Minibinder variants against bacterial thiamine biosynthesis protein ThiS

Target, ThiS: MITVKVNGKEENVKEGSTVQSVLDDKDVRTEMVAVELNGTLLSKEEFSERALNKGDALEFLYYMAGGLN

Starting minibinder: GGAFNFLPGETFPIPQSTLEEIIDFFREVRGSEKLIEMVEGFMTDPEYQAGHPDEVIRELIEEAKREGIDEKRVRRHLRRVFERVREKVLRRLQ

All structures and outcomes here were computed rather than measured, so every statement about binding is a prediction from a modelled interface.

Round 1 made M43R and Q49I in the starting binder. M43 had rested against target Y62, and Q49 against target M32, hydrogen bonding to its backbone. The variant was a poorer predicted binder. R43 still met Y62, but I49 only grazed the target. Isoleucine's side chain cannot hydrogen bond, which may explain part of the loss.

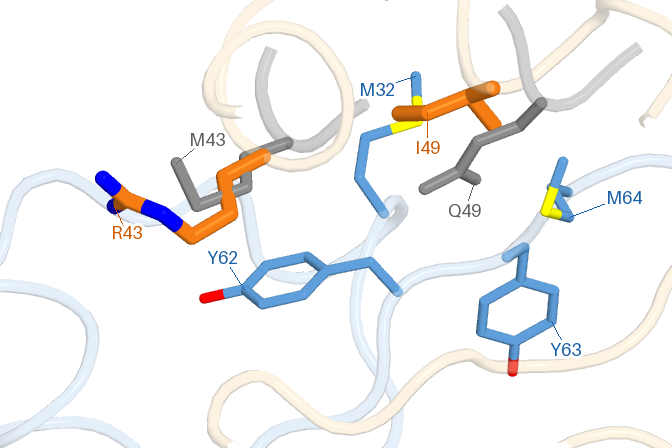
Q49I and M43R, with old side chains in gray, new ones in orange, and target M32, Y62, Y63 and M64 in blue. Only one of the repeated predictions is pictured each time, with dashes for its possible hydrogen bonds; the text goes by what most predictions agree on, which may be fewer bonds.

Round 2, with the start still the parent, combined I14Y, M43W and T44W. Strand residue I14 had shared a backbone hydrogen bond with target Y62 and touched target M64; M43 met Y62, and T44 skimmed target R29 and M32. The variant came out far behind in the prediction. It could not be placed reliably, perhaps because three large aromatics crowded the interface.

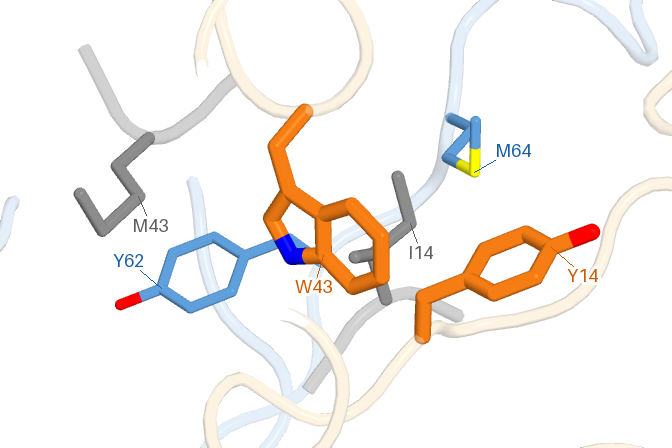
I14Y and M43W beside target Y62 and M64.

Round 3 made F12V, Q16N and Q49W. F12 had paired its backbone with target M64, Q16 had touched target N7 and hydrogen bonded to target F60 and Y62, and Q49 had held target M32. The edits were predicted to impair binding. The binder shifted, leaving V12 and N16 with little contact and W49 against M64. Binder G9 and E10 now paired with M64, suggesting that the strand had slipped.

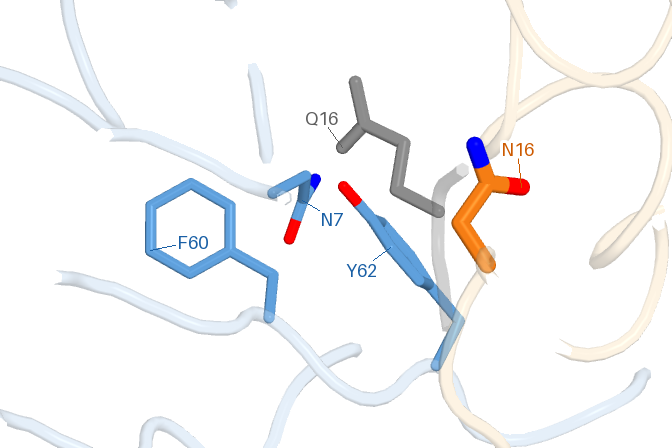
Q16N with target N7, F60 and Y62.

Round 4 paired P15D with T44R. P15 had lain against target L61, while T44 hardly reached the target. The variant was a much poorer predicted binder, with no dependable binding pose. A charged aspartate beside a hydrophobic leucine was one plausible cause.

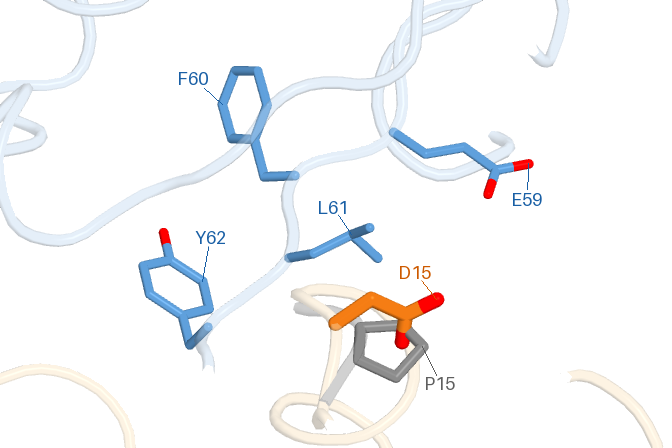
P15D, laid onto the parent's pose, with target E59, F60, L61 and Y62.

Round 5 made E10I, in a loop position that had only brushed target M64 and A65. The variant outperformed the parent in silico and replaced it. I10 formed a backbone hydrogen bond with target G66, and binder H52 reached target G67, although binder F12 stopped leaning on M64. Isoleucine favors extended backbones and may have lengthened the strand pairing.

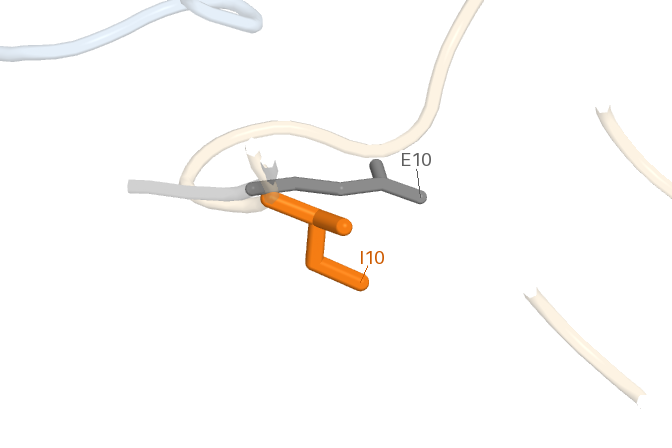
E10I, with no target residue close enough to be drawn.

Round 6 made S17N in the first helix, where the serine had hydrogen bonded to target E59 through both backbone and side chain. This variant was predicted to bind far more weakly. The binder moved, N17 merely grazed target N7, and binder P15 and Q16 also lost E59. The longer amide probably could not reproduce the small hydroxyl's geometry.

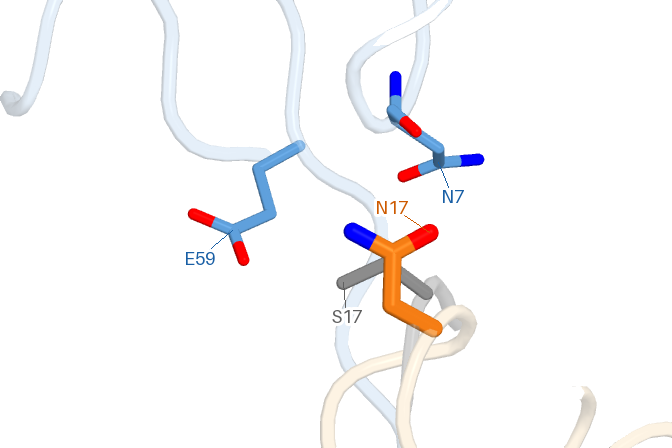
S17N near target N7 and E59.

Round 7 tried I14M, at the strand residue that paired with target Y62 and leaned on target M64. It came out behind in the prediction. M14 kept both contacts; elsewhere binder T11 gained target Y63 and binder H52 lost target G67. Flexible methionine may have supported the strand less well than branched isoleucine.

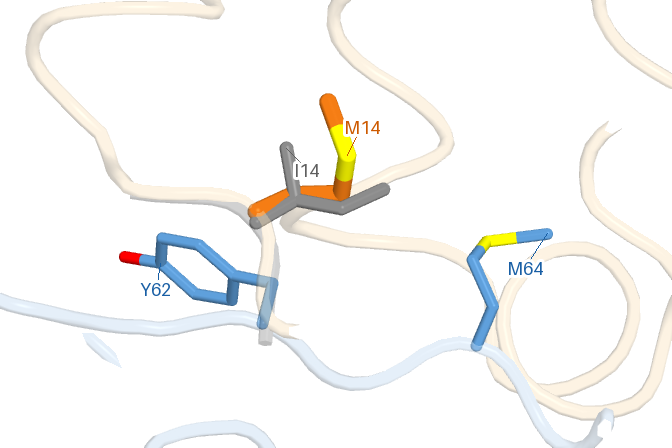
I14M with target Y62 and M64.

Round 8 combined Q16W and R92Q. Q16 had engaged target N7, E59, F60 and Y62, and R92 had formed a salt bridge with target E36. The pair underperformed badly in silico and gave no trustworthy pose. Replacing the amide with a bulky ring, removing the charge, or both could have been responsible.

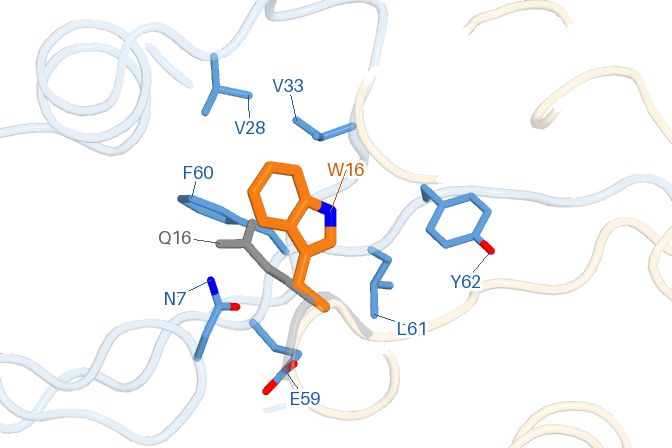
Q16W among target residues including N7, E59, F60 and Y62.

Round 9 made P8Y and M43W. Loop residue P8 had lightly touched target G66 and G67, and M43 had sat against target Y62. The edits were predicted to impair binding severely. No reliable complex emerged, as in round 2, which cast suspicion on the shared tryptophan without isolating it.

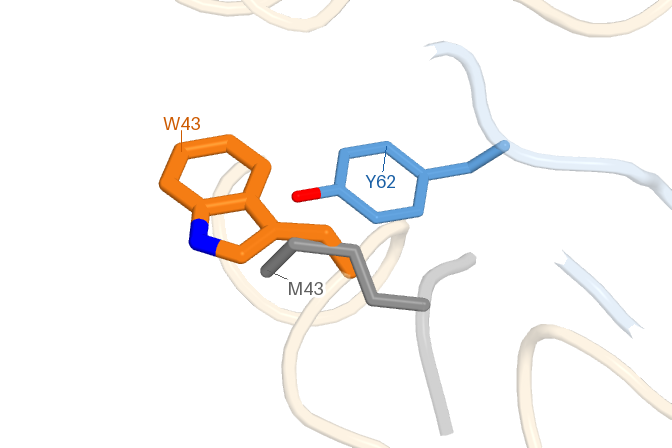
M43W beside target Y62.

Round 10 made I14A, shortening the side chain that lay against target M64. The variant was a far poorer predicted binder and could not be positioned with confidence. Together with round 7, this suggested that the position needed both hydrophobic bulk and a suitable shape.

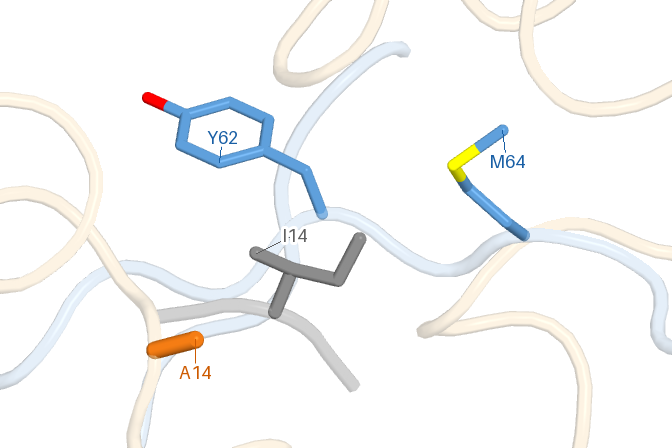
I14A, laid onto the parent's pose, with target Y62 and M64.

Round 11 brought together P13A, Q16M and V56T. P13 had contacted target L61 and Y63, Q16 had hydrogen bonded to target E59, F60 and Y62, and V56 had just reached target M64. The variant fell far behind in the prediction. Its pose was uncertain, though losing the proline ring or the glutamine amide seemed a likely contributor.

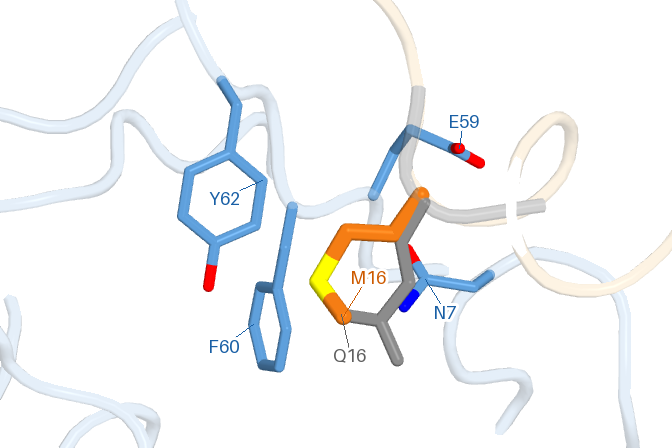
Q16M with target N7, E59, F60 and Y62.

Round 12 made F12Y and P53V. F12 had paired with target M64 and touched target G66, while P53 rested on M64. The variant was predicted to bind more tightly and became the parent. Y12 kept the same contacts, V53 added a backbone hydrogen bond with target A65, binder F6 and P8 engaged target G67, and binder H52 reached target L68. Valine has the backbone NH that proline lacks, a possible explanation, but neither edit was tested alone.

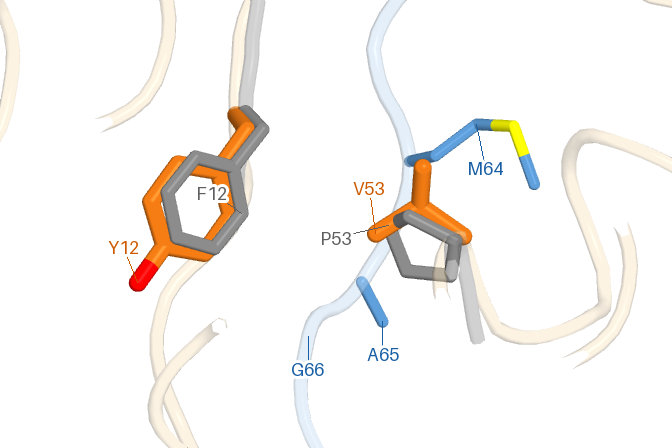
F12Y and P53V with target M64, A65 and G66.

Round 13 combined P15K, E20Q and M43N. P15 had touched target E59 and L61, E20 had formed a salt bridge with target K9, and M43 had met target Y62. The variant greatly underperformed in silico. K15 and N43 kept their partners, but the salt bridge vanished and binder Q16 lost some contact with target E59 and F60. Either loss could have contributed.

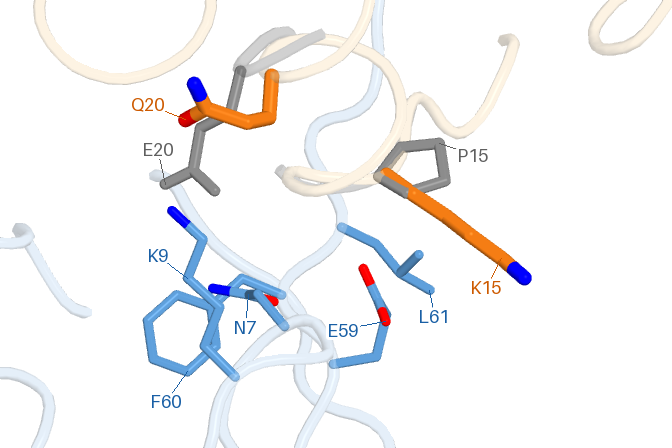
P15K and E20Q with target N7, K9, E59, F60 and L61.

Round 14 made Y48V, at a helix position in marginal contact with target M64. Predicted binding was about the same, and the parent was kept. V48 settled against M64, but contacts with the target's tail were both gained and lost, perhaps cancelling out.

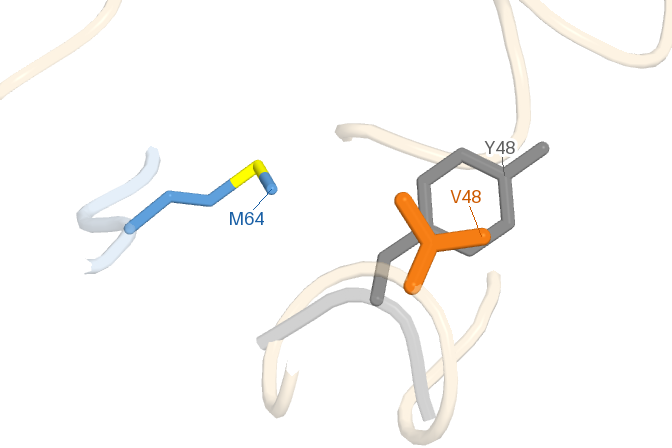
Y48V near target M64.

Round 15 made T18D, F42I and V89T. Only F42, against target M64, had been in steady contact. The variant was a better predicted binder, and all three edits were carried forward. I42 still met M64, D18 and T89 made no lasting contact, and binder H52 and D54 lost contacts with the target's tail. The contacts did not explain the gain.

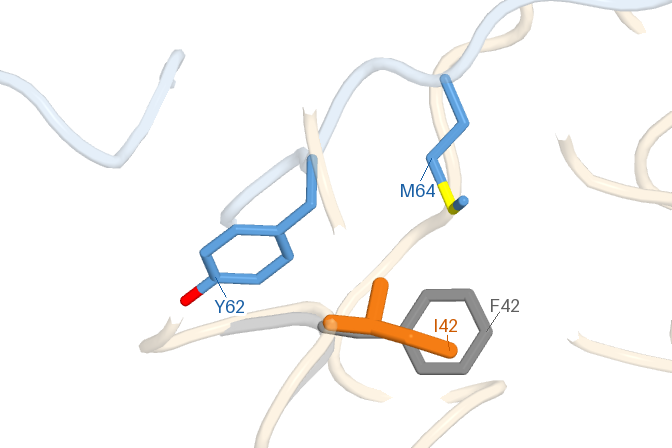
F42I with target Y62 and M64.

Round 16 introduced P13Y, M43F and V53W. On the target, the old residues had touched L61 and Y63, Y62, and M64 and A65, respectively. The variant was predicted to bind much more weakly. The aromatics kept those partners and added others, but binder I14 lost M64, and binder F6 and P8 lost target G67. The extra bulk may have displaced more useful contacts.

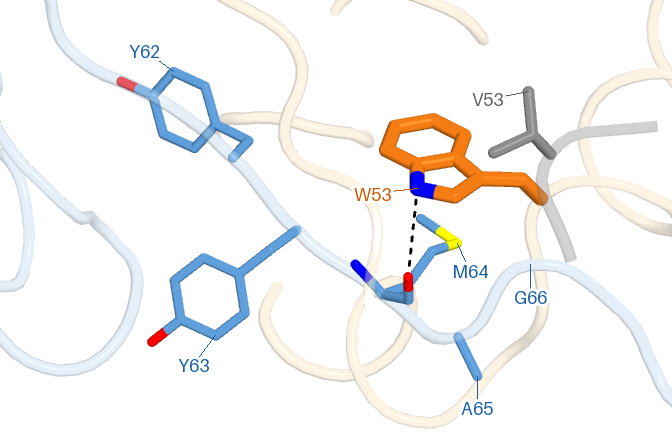
V53W with target Y62, Y63, M64, A65 and G66.

Round 17 made G1F, P13V and M43I. G1 had no regular partner, P13 lay on target L61 and Y63, and M43 on target Y62. The variant came out far behind in the prediction. The edited positions showed the same contacts as before, leaving the cause unclear, although binder F6 and P8 again let go of target G67.

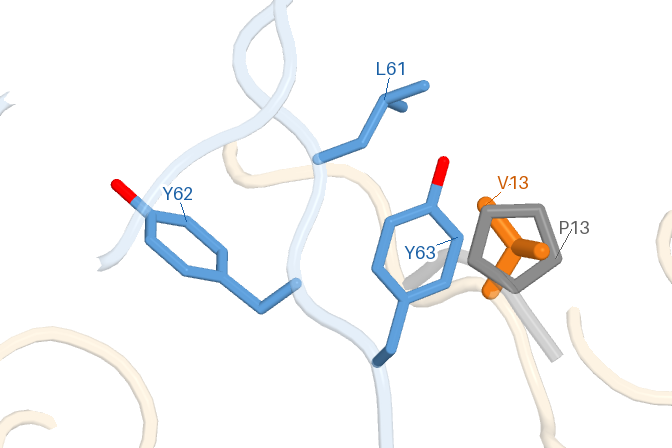
P13V with target L61, Y62 and Y63.

Round 18 combined Q16N, P46W and Y48F. Q16 had bonded to target E59, F60 and Y62, P46 had rested on target M32, and Y48 had grazed target M64. The variant underperformed in silico. N16 retained the glutamine's contacts, W46 added target E31, and F48 stayed marginal, so the contacts offered no clear reason.

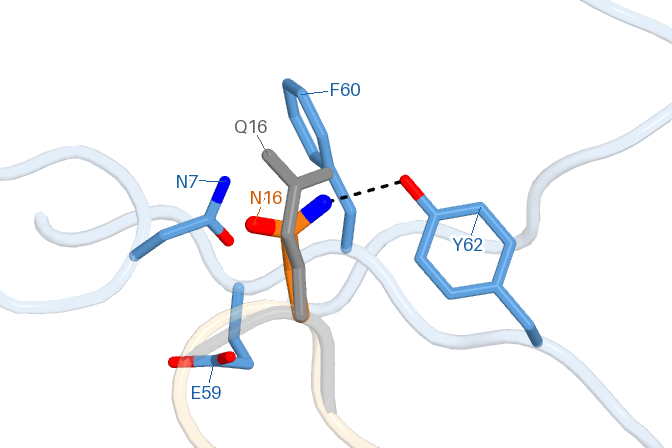
Q16N with target N7, E59, F60 and Y62.

The best design came from round 15. It carried E10I, F12Y, T18D, F42I, P53V and V89T, had a confidently modelled interface, and was a far better predicted binder than the start.

Final minibinder: GGAFNFLPGITYPIPQSDLEEIIDFFREVRGSEKLIEMVEGIMTDPEYQAGHVDEVIRELIEEAKREGIDEKRVRRHLRRVFERVREKTLRRLQ

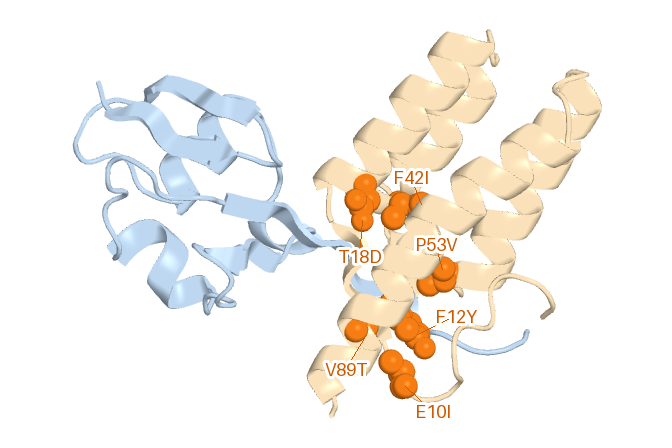
The final complex, with the target pale blue, the binder pale orange and side chains that differ from the start as orange spheres.

The predictions favored a binder strand paired with target Y62 and M64, with backbone bonds continuing to target G66 and G67. Single edits supported isoleucine at binder positions 10 and 14, and a small serine at 17 facing target E59. Combined edits gave less direct support for prolines at binder positions 13 and 15 against target L61, a hydrogen-bonding glutamine at 16, and methionine at 43 against target Y62. The best design also surrounded target M64 with medium-sized hydrophobic residues (binder I14, I42, V53 and V56), placed aromatic binder Y12 on target G66, and kept binder Q49 and R92 as polar partners for target M32's backbone and target E36.

The predictions disfavored shrinking binder I14, making it more flexible, or lengthening binder S17. They also went against combinations that put a charge at binder position 15, replaced 13, 16 or 43, or set large aromatics at 14 or 53, even where new contacts appeared.